# A nanobody on the Post-SET domain-containing protein, one swap at a time

## The starting design and how it sits

The target is the Post-SET domain-containing protein from an Actinomycetes bacterium, and the binder is a nanobody of 125 residues. Numbering simply counts along each chain as shown, so it won't match the usual antibody schemes.

Target: MTGRDEKPKPAERDLLSEVNAHVHAAARRFQGVEPEPDHWEFTCECGAPDCREAVSLTLAEYEAQRAAGQPVVAPGHRRHA

Starting nanobody: QVQLQESGGGLVQAGGSLRLSCAASGRTSSIRLMGWFRQAPGKEREFVAAIMVRNGNTKYVDSVKGRFTISRDNSKNTVYLEMNSLKPEDTAVYYCGAAKRLRVDYDEDRYYDYWGQGTQVTVSS

A model of the two together, with the target as the first chain:
């Protein structure tokens, strides 16, 4: 069992990334299959304790960031180690 | 700034129909989502329907599916709610809302940036 003494899943950034994955799936369902240029609101994944910034991306932009292994961050923000 | 004005409410017998309108004015190019909510006396405001501005995709609360239709006339910046087969439980003040950002929680009124003053719909038995 149990990864109880290690929590291999949710570091703070992993949780933010999971929130955004849920946003993406729900937005895809609402927007449909067409690649629309509409922007959807995602959560900044920088990890700063007081960051509450939203990040506006098309679904294609989000998918490209994920494919490149890049975090979704607000302008001027960066992922903290 | 955006202003929203609802119209088309009134008194109707059960089984009847009404068409609500919501005219948007001001800086309407920023709007990405429009929706209808309703509030019965003593209850919290509840989601009824929403429409994405650019592609026209719609969402409805289950209790109105098949009876209500949300639509939009982009040239007039106007959203409509056609309500058919009305029931007494549809009695409420209906509010038009507009949001500048697309959010997946479109059924929560706190994410809408602009609101109209509401129009009363009363369905008698």
């Amino acid at each position: 069992m149990t990864g109880r003494d290690e929590k291999p899943k949710p570091a703070e950034r992993d949780l933010l990334s999971e929130v955004n994955a849920h946003v993406h799936a729900a937005a895809r369902r609402f927007q449909g299959v067409e690649p629309e240029p509409d922007h959807w609101e995602f959560t900044c994944e920088c990890g700063a304790p007081d960051c509450r910034e939203a990040v506006s991306l098309t679904l294609a932009e989000y998918e490209a960031q994920r494919a490149a292994g890049q975090p979704v961050v607000a302008p001027g923000h960066r992922r903290h180690a | 700034q955006v202003q929203l004005q609802e119209s088309g409410g009134g008194l109707v017998q059960a089984g009847g129909s009404l068409r609500l309108s919501c005219a948007a004015s001001g800086r309407t190019s920023s709007i990405r989502l429009m929706g209808w909510f309703r509030q019965a006396p003593g209850k919290e405001r509840e989601f009824v329907a929403a429409i994405m501005v650019r592609n026209g995709n719609t969402k409805y609360v289950d209790s109105v599916k098949g009876r209500f239709t949300i639509s939009r006339d982009n040239s007039k910046n106007t959203v409509y709610l056609e309500m058919n087969s009305l029931k007494p439980e549809d009695t409420a003040v209906y509010y038009c809302g507009a949001a500048k950002r697309l959010r997946v929680d479109y059924d929560e009124d706190r994410y809408y940036d602009y609101w109209g003053q509401g129009t009363q719909v009363t369905v008698s038995s």

The nanobody sits on a helix end, a loop and a short strand of the target. All three of its CDR loops take part. From CDR1, Leu33 packs against the target's Phe30. From CDR2, Met52 lies across the target's Phe30, Gln31, Asp38 and Trp40, while Arg54 forms a salt bridge with the target's Asp38. Asn55 and Asn57 hydrogen-bond to target backbone around Phe30 and Gln31, and Lys59 also rests on Phe30. From CDR3, Arg101 and Arg103 both pair with the target's Glu41, Val104 fills a greasy spot made by the target's Val23, Ala26, Ala27 and Trp40, and Tyr106 leans on Phe30. Between them, Leu102 covers the target's Asp38 and Trp40, and its backbone hydrogen-bonds to the backbone of Glu41.

Every structure and outcome here is computed from modelled interfaces; none of it has been measured in an experiment. In each round, the swaps are made on the working design, meaning the best one so far.

## Asn57, Leu102 and the arginines facing Glu41

Round 1 combines N57K in CDR2 with L102S in CDR3. Asn57 hydrogen-bonds to the backbone of the target's Phe30 and Gln31 and packs on Phe30; Leu102 covers the target's Asp38 and Trp40. The pair is predicted to bind worse, so the starting design stays the working design. The model gives no reliable placement for either new side chain. Serine offers far less nonpolar surface to Trp40, which may contribute, but the two swaps can't be separated here.

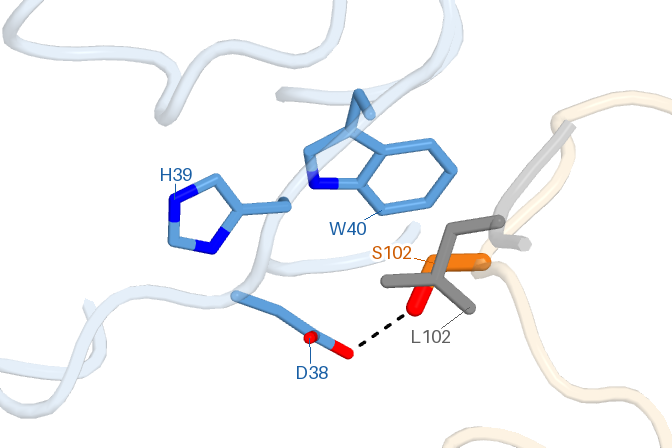
Close-up of L102S, with the old side chain in gray, the new one in orange and the target's Asp38, His39 and Trp40 in blue. In every panel, a dashed line is a polar contact in that particular model; the text follows the consensus of the predictions, so the two can differ.

Round 2 changes both arginines that pair with the target's Glu41: R101Y and R103I. This version is expected to be a much weaker binder, and it is set aside. The new contacts can't be read with any confidence. A likely reason is charge: two positive side chains next to an acidic residue are replaced by two neutral ones.

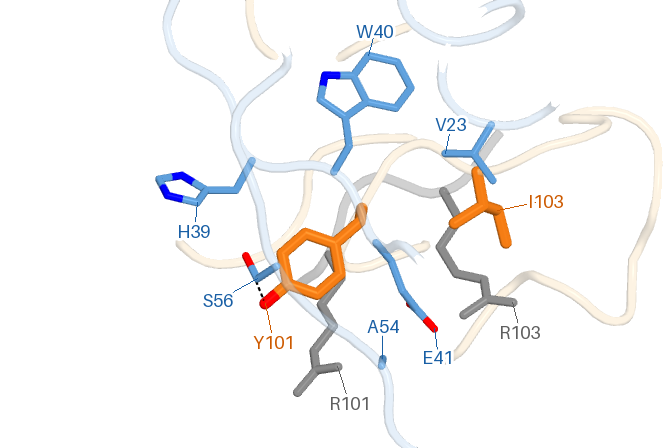
Close-up of R101Y and R103I, with the target's Val23, His39, Trp40, Glu41, Ala54 and Ser56 drawn.

## Around the target's Phe30, and position 102 again

Round 3 is L33T, in CDR1. Leu33 touches one target residue, Phe30. The swap is predicted to leave binding about where it was, and the working design doesn't change. Thr33 holds no steady contact with the target, and Met52 loses its packing on the target's Trp40. Perhaps Leu33 contributes little because several other nanobody residues already cover Phe30.

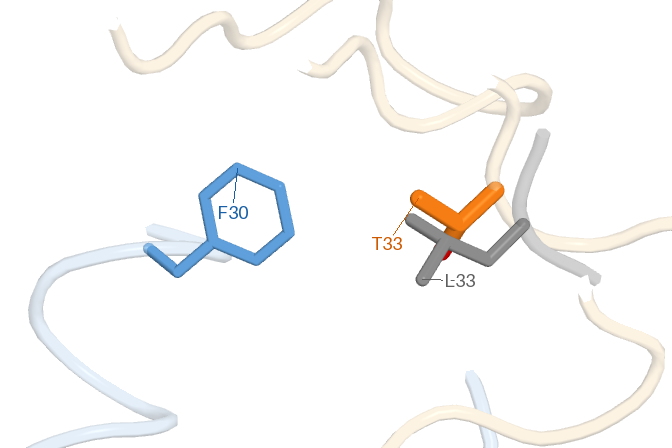
Close-up of L33T, with the target's Phe30 drawn.

Round 4 returns to CDR3 with L102F, this time alone. The leucine being replaced packs on the target's Asp38 and Trp40. The phenylalanine version is predicted to bind much worse and is dropped. Its pose is too uncertain to say what the ring touches. One possibility is that a bulky, rigid ring doesn't fit the space that leucine uses.

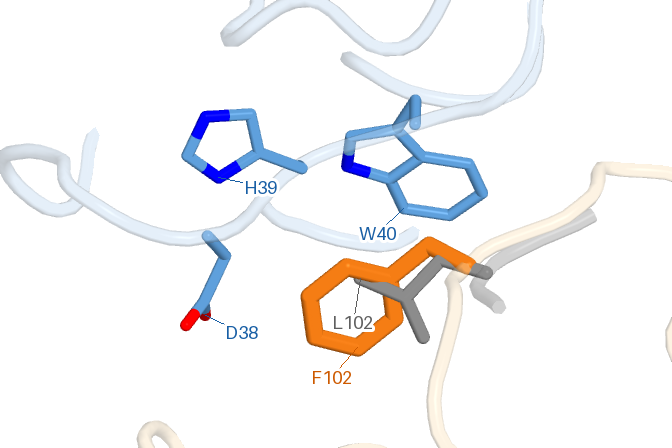
Close-up of L102F, with the target's Asp38, His39 and Trp40 drawn.

Round 5 pairs T58V in CDR2 with Y106H in CDR3. Thr58 only grazes the target's Phe30, whereas Tyr106 packs on it. Predicted binding is essentially unchanged, so the working design stays as it is. Val58 still makes only a glancing contact, and His106 still packs on Phe30. Histidine is also aromatic, which may be why it can stand in for tyrosine.

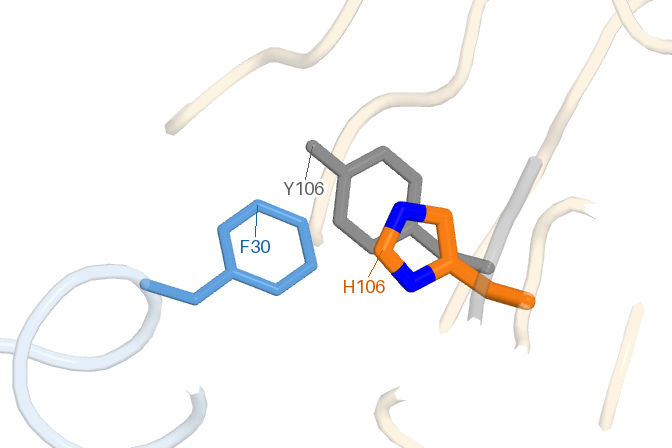
Close-up of Y106H, with the target's Phe30 drawn.

## Asn57, Asn55, Val104 and Arg32

Round 6 tests N57R by itself. As before, Asn57 hydrogen-bonds to the backbone of the target's Phe30 and Gln31 and packs on Phe30. The arginine version is expected to bind about equally well, and it isn't carried forward. Arg57 packs on Phe30 and Gln31 and keeps a hydrogen bond to the backbone of Gln31, but not the one to Phe30. The extra packing may roughly offset the lost bond.

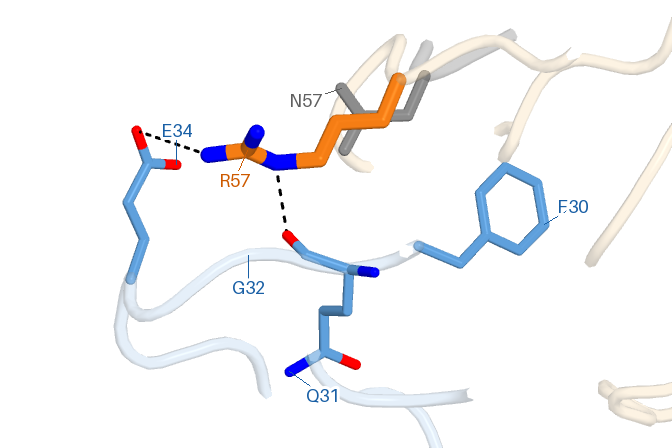
Close-up of N57R, with the target's Phe30, Gln31, Gly32 and Glu34 drawn.

Round 7 brings in two larger aromatics, N55Y in CDR2 and V104F in CDR3. Asn55 hydrogen-bonds to the backbone of the target's Gln31 and packs on Glu36. Val104 sits among the target's Val23, Ala26, Ala27 and Trp40. Together the swaps are predicted to impair binding, and the working design is kept. Neither new residue has a trustworthy position. Extra bulk at either site could be the problem, and nothing here tells which.

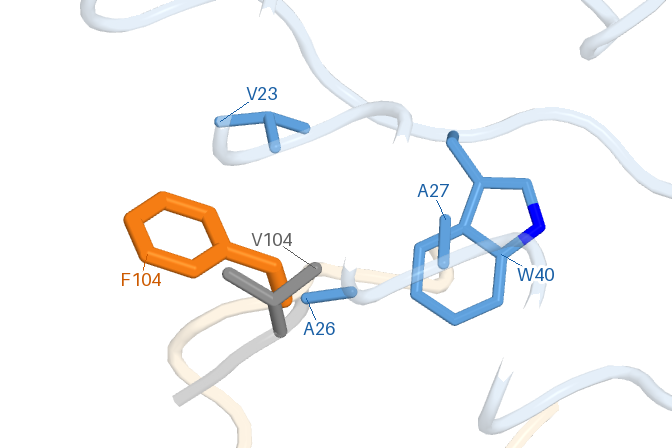
Close-up of V104F, with the target's Val23, Ala26, Ala27 and Trp40 drawn.

Round 8 is R32D, in CDR1. Arg32 makes only slight contact with the target's Asp38. Even so, the aspartate version is predicted to be a much weaker binder, and it goes no further. No dependable new contacts emerge. The simplest inference is repulsion, since the swap puts a negative charge near a target residue that is already negative.

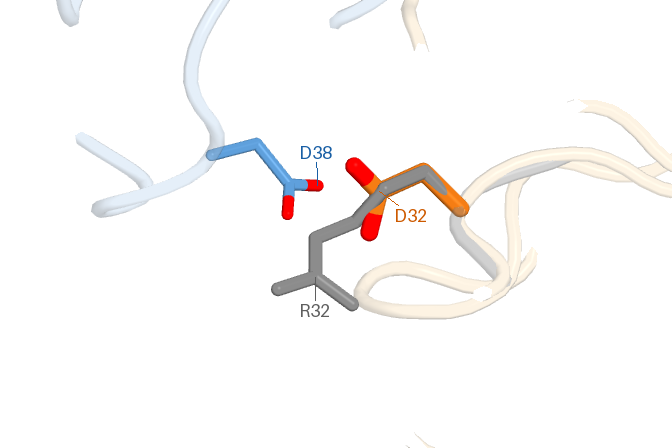
Close-up of R32D, laid onto the earlier design's pose, with the target's Asp38 drawn.

## Position 102, opposite Asp38 and Trp40

Round 9 is L102T, again replacing the leucine that packs on the target's Asp38 and Trp40. It is predicted to bind worse and is not kept. The model can't place Thr102 firmly. Threonine is smaller and more polar than leucine, so it probably covers Trp40 less well.

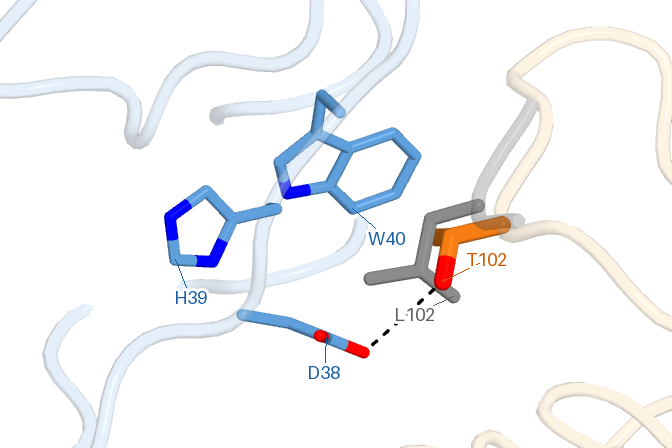
Close-up of L102T, with the target's Asp38, His39 and Trp40 drawn.

Round 10 is L102V, which stays nonpolar but gives up some of leucine's length over the same two target residues. Binding is predicted to suffer badly, and the working design is unchanged. The valine's contacts remain unresolved. A shorter side chain may not reach as far, though that alone doesn't explain why the drop is so large.

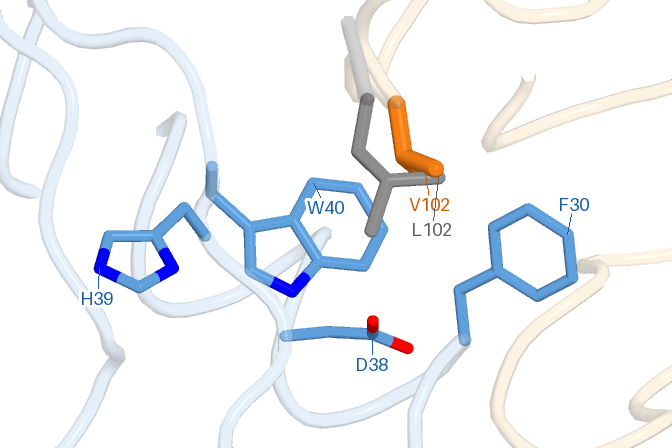
Close-up of L102V, laid onto the earlier design's pose, with the target's Phe30, Asp38, His39 and Trp40 drawn.

Round 11 is L102Y, putting a large aromatic with a hydroxyl group where leucine meets the target's Asp38 and Trp40. This one is expected to be a weaker binder, so leucine stays. Here too, the modelled pose is not one to lean on. As with phenylalanine, a bulky ring may be a poor fit.

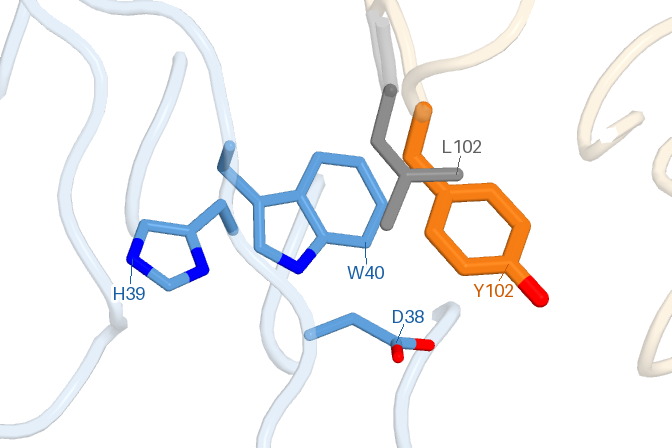
Close-up of L102Y, with the target's Asp38, His39 and Trp40 drawn.

## Position 101, beside Glu41

Round 12 is R101K. In the working design, Arg101 packs on the target's Glu41 and forms a salt bridge with it. The lysine version is predicted to bind better, and it becomes the working design. Lys101 still packs on Glu41, but its salt bridge is gone, and so is the one from Arg103. Asn55 gains packing on the target's Glu34. Lysine does keep the positive charge beside Glu41, yet the listed contacts don't really account for the gain.

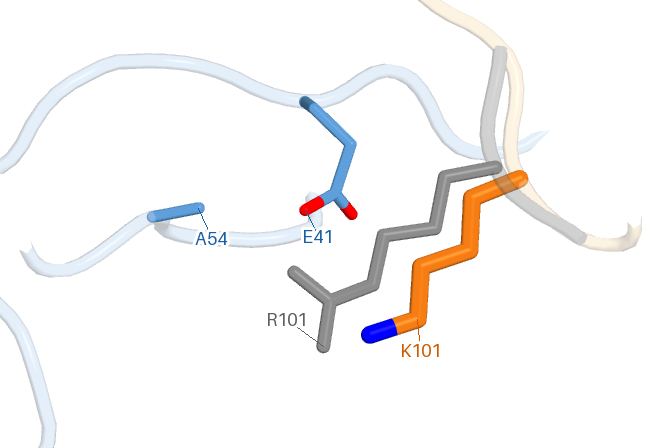
Close-up of R101K, with the target's Glu41 and Ala54 drawn.

## Arg54 and position 102 along the acidic loop

Round 13 combines R54S in CDR2 with L102I in CDR3. Arg54 packs on the target's Asp38 and forms a salt bridge with it; Leu102 covers Asp38 and Trp40. The double swap is predicted to bind much worse and is rejected. Neither new side chain settles convincingly. Losing the positive charge near Asp38 is a plausible cause, but isoleucine could share the blame.

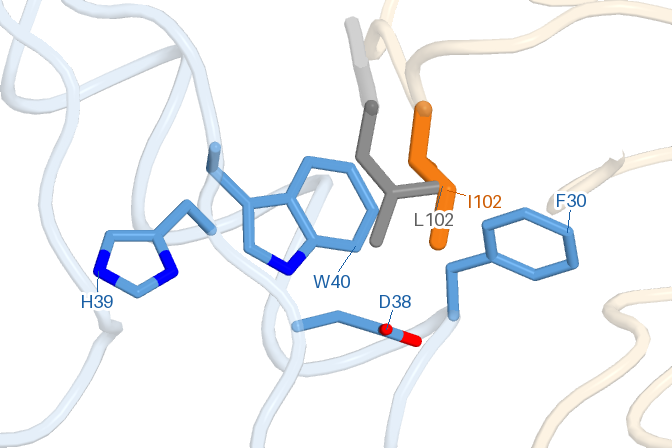
Close-up of L102I, with the target's Phe30, Asp38, His39 and Trp40 drawn.

Round 14 changes the same two positions with R54N and L102V, removing the same arginine charge and the same leucine. Again the result is expected to be a far weaker binder, and the working design holds. There is no clear picture of the new contacts. L102V was also strongly unfavorable alone in the earlier background, so R54N can't be judged from this pair.

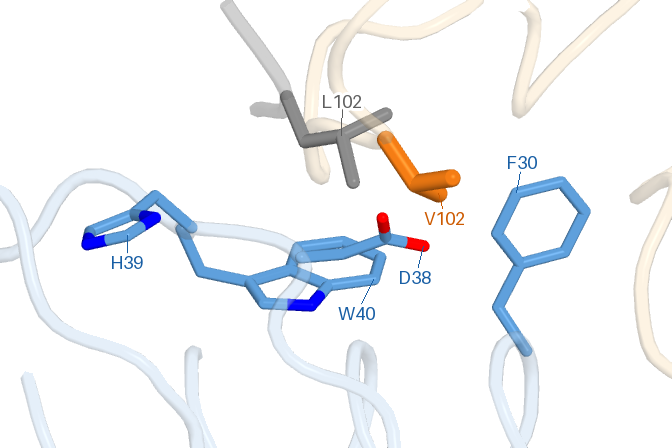
Close-up of L102V, with the target's Phe30, Asp38, His39 and Trp40 drawn.

Round 15 joins M52L in CDR2 with L102R in CDR3. Met52 now packs on the target's Phe30, Gln31 and Trp40, and Leu102 on Asp38 and Trp40. The combination is predicted to improve binding, and both swaps are carried forward. Leu52 keeps all three of methionine's contacts. Arg102 keeps leucine's packing and the backbone pairing with Glu41, and adds a salt bridge with the target's Glu36 and hydrogen bonds to Gln31 and to the backbone of Asp38 and His39. Nearby, Arg54 gains packing on Glu36 and Pro37, while Asn55 loses its packing on Glu34. The new polar contacts of Arg102 are a likely source of the gain, though neither swap was tested alone.

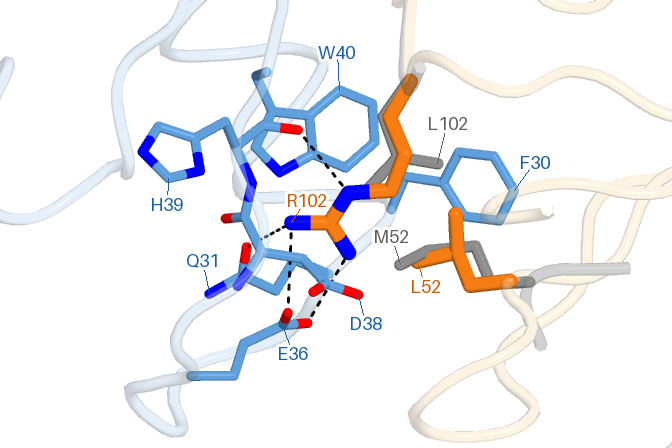
Close-up of L102R and M52L, with the target's Phe30, Gln31, Glu36, Asp38, His39 and Trp40 drawn.

Round 16 is R54K. Arg54 packs on the target's Glu36, Pro37 and Asp38, with a salt bridge to Asp38. The lysine version is predicted to bind better and becomes the working design. Lys54 packs on Glu34 and Glu36 and hydrogen-bonds to the backbone of Glu36, giving up the Asp38 salt bridge. Asn55 gains a hydrogen bond to Glu34, and the Arg102 salt bridge moves from Glu36 to Glu34. Lysine keeps the positive charge in this acidic stretch, and the new contacts with Glu34 may add to the benefit.

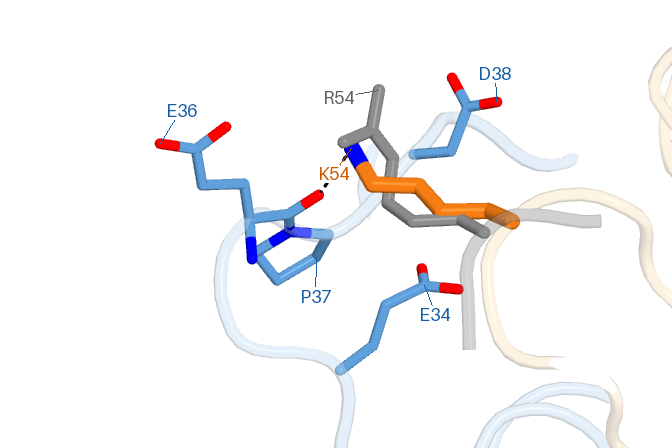
Close-up of R54K, with the target's Glu34, Glu36, Pro37 and Asp38 drawn.

## The finished interface

The best design overall is the one from round 16, carrying M52L, R54K, R101K and L102R. It is predicted to bind much better than the starting design.

Final nanobody: QVQLQESGGGLVQAGGSLRLSCAASGRTSSIRLMGWFRQAPGKEREFVAAILVKNGNTKYVDSVKGRFTISRDNSKNTVYLEMNSLKPEDTAVYYCGAAKKRRVDYDEDRYYDYWGQGTQVTVSS

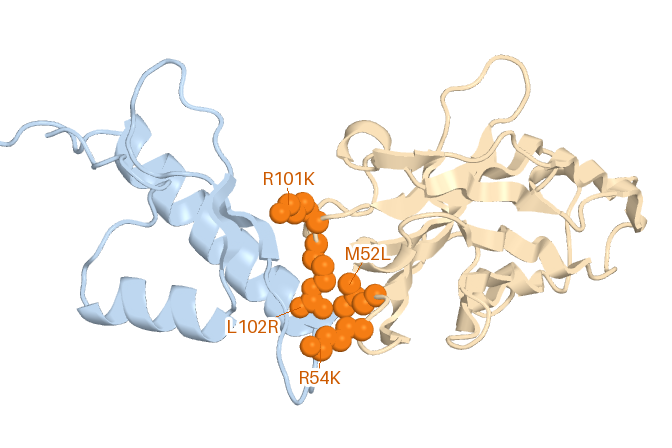
The whole final complex, with the target in pale blue, the binder in pale orange and the side chains that differ from the start as orange spheres.

## What this target wants from a binder

The target offers a greasy surface (Phe30, Trp40 and the small pocket of Val23, Ala26 and Ala27) beside a run of acids (Glu34, Glu36, Asp38 and Glu41). The predictions favor a nanobody that covers the first with nonpolar side chains and meets the second with positive ones.

Position 102 is the most sensitive site tested. Phenylalanine, tyrosine, threonine and valine are each predicted to be worse than leucine on their own, and serine and isoleucine appear only in losing pairs. Arginine is the one replacement that arrives with a gain, alongside M52L, so its own share is unproven. It combines packing on Trp40 with polar contacts to the loop.

At positions 54 and 101, the predictions favor lysine over arginine, each as a single swap. Neutral residues there appear only in losing combinations, so avoiding them is sensible but not proven. At position 32, avoid a negative charge: aspartate alone is strongly unfavorable, and in the final model Arg32 forms a salt bridge with the target's Asp38.

Val104 suits its pocket, and Asn55 bonds with the target's Gln31 and Glu34. Large aromatics at these two positions were predicted to hurt when introduced together, so small residues look safer. Around Phe30 there is more freedom: threonine at 33 and arginine at 57 are each predicted to be neutral, as is histidine at 106 when paired with T58V.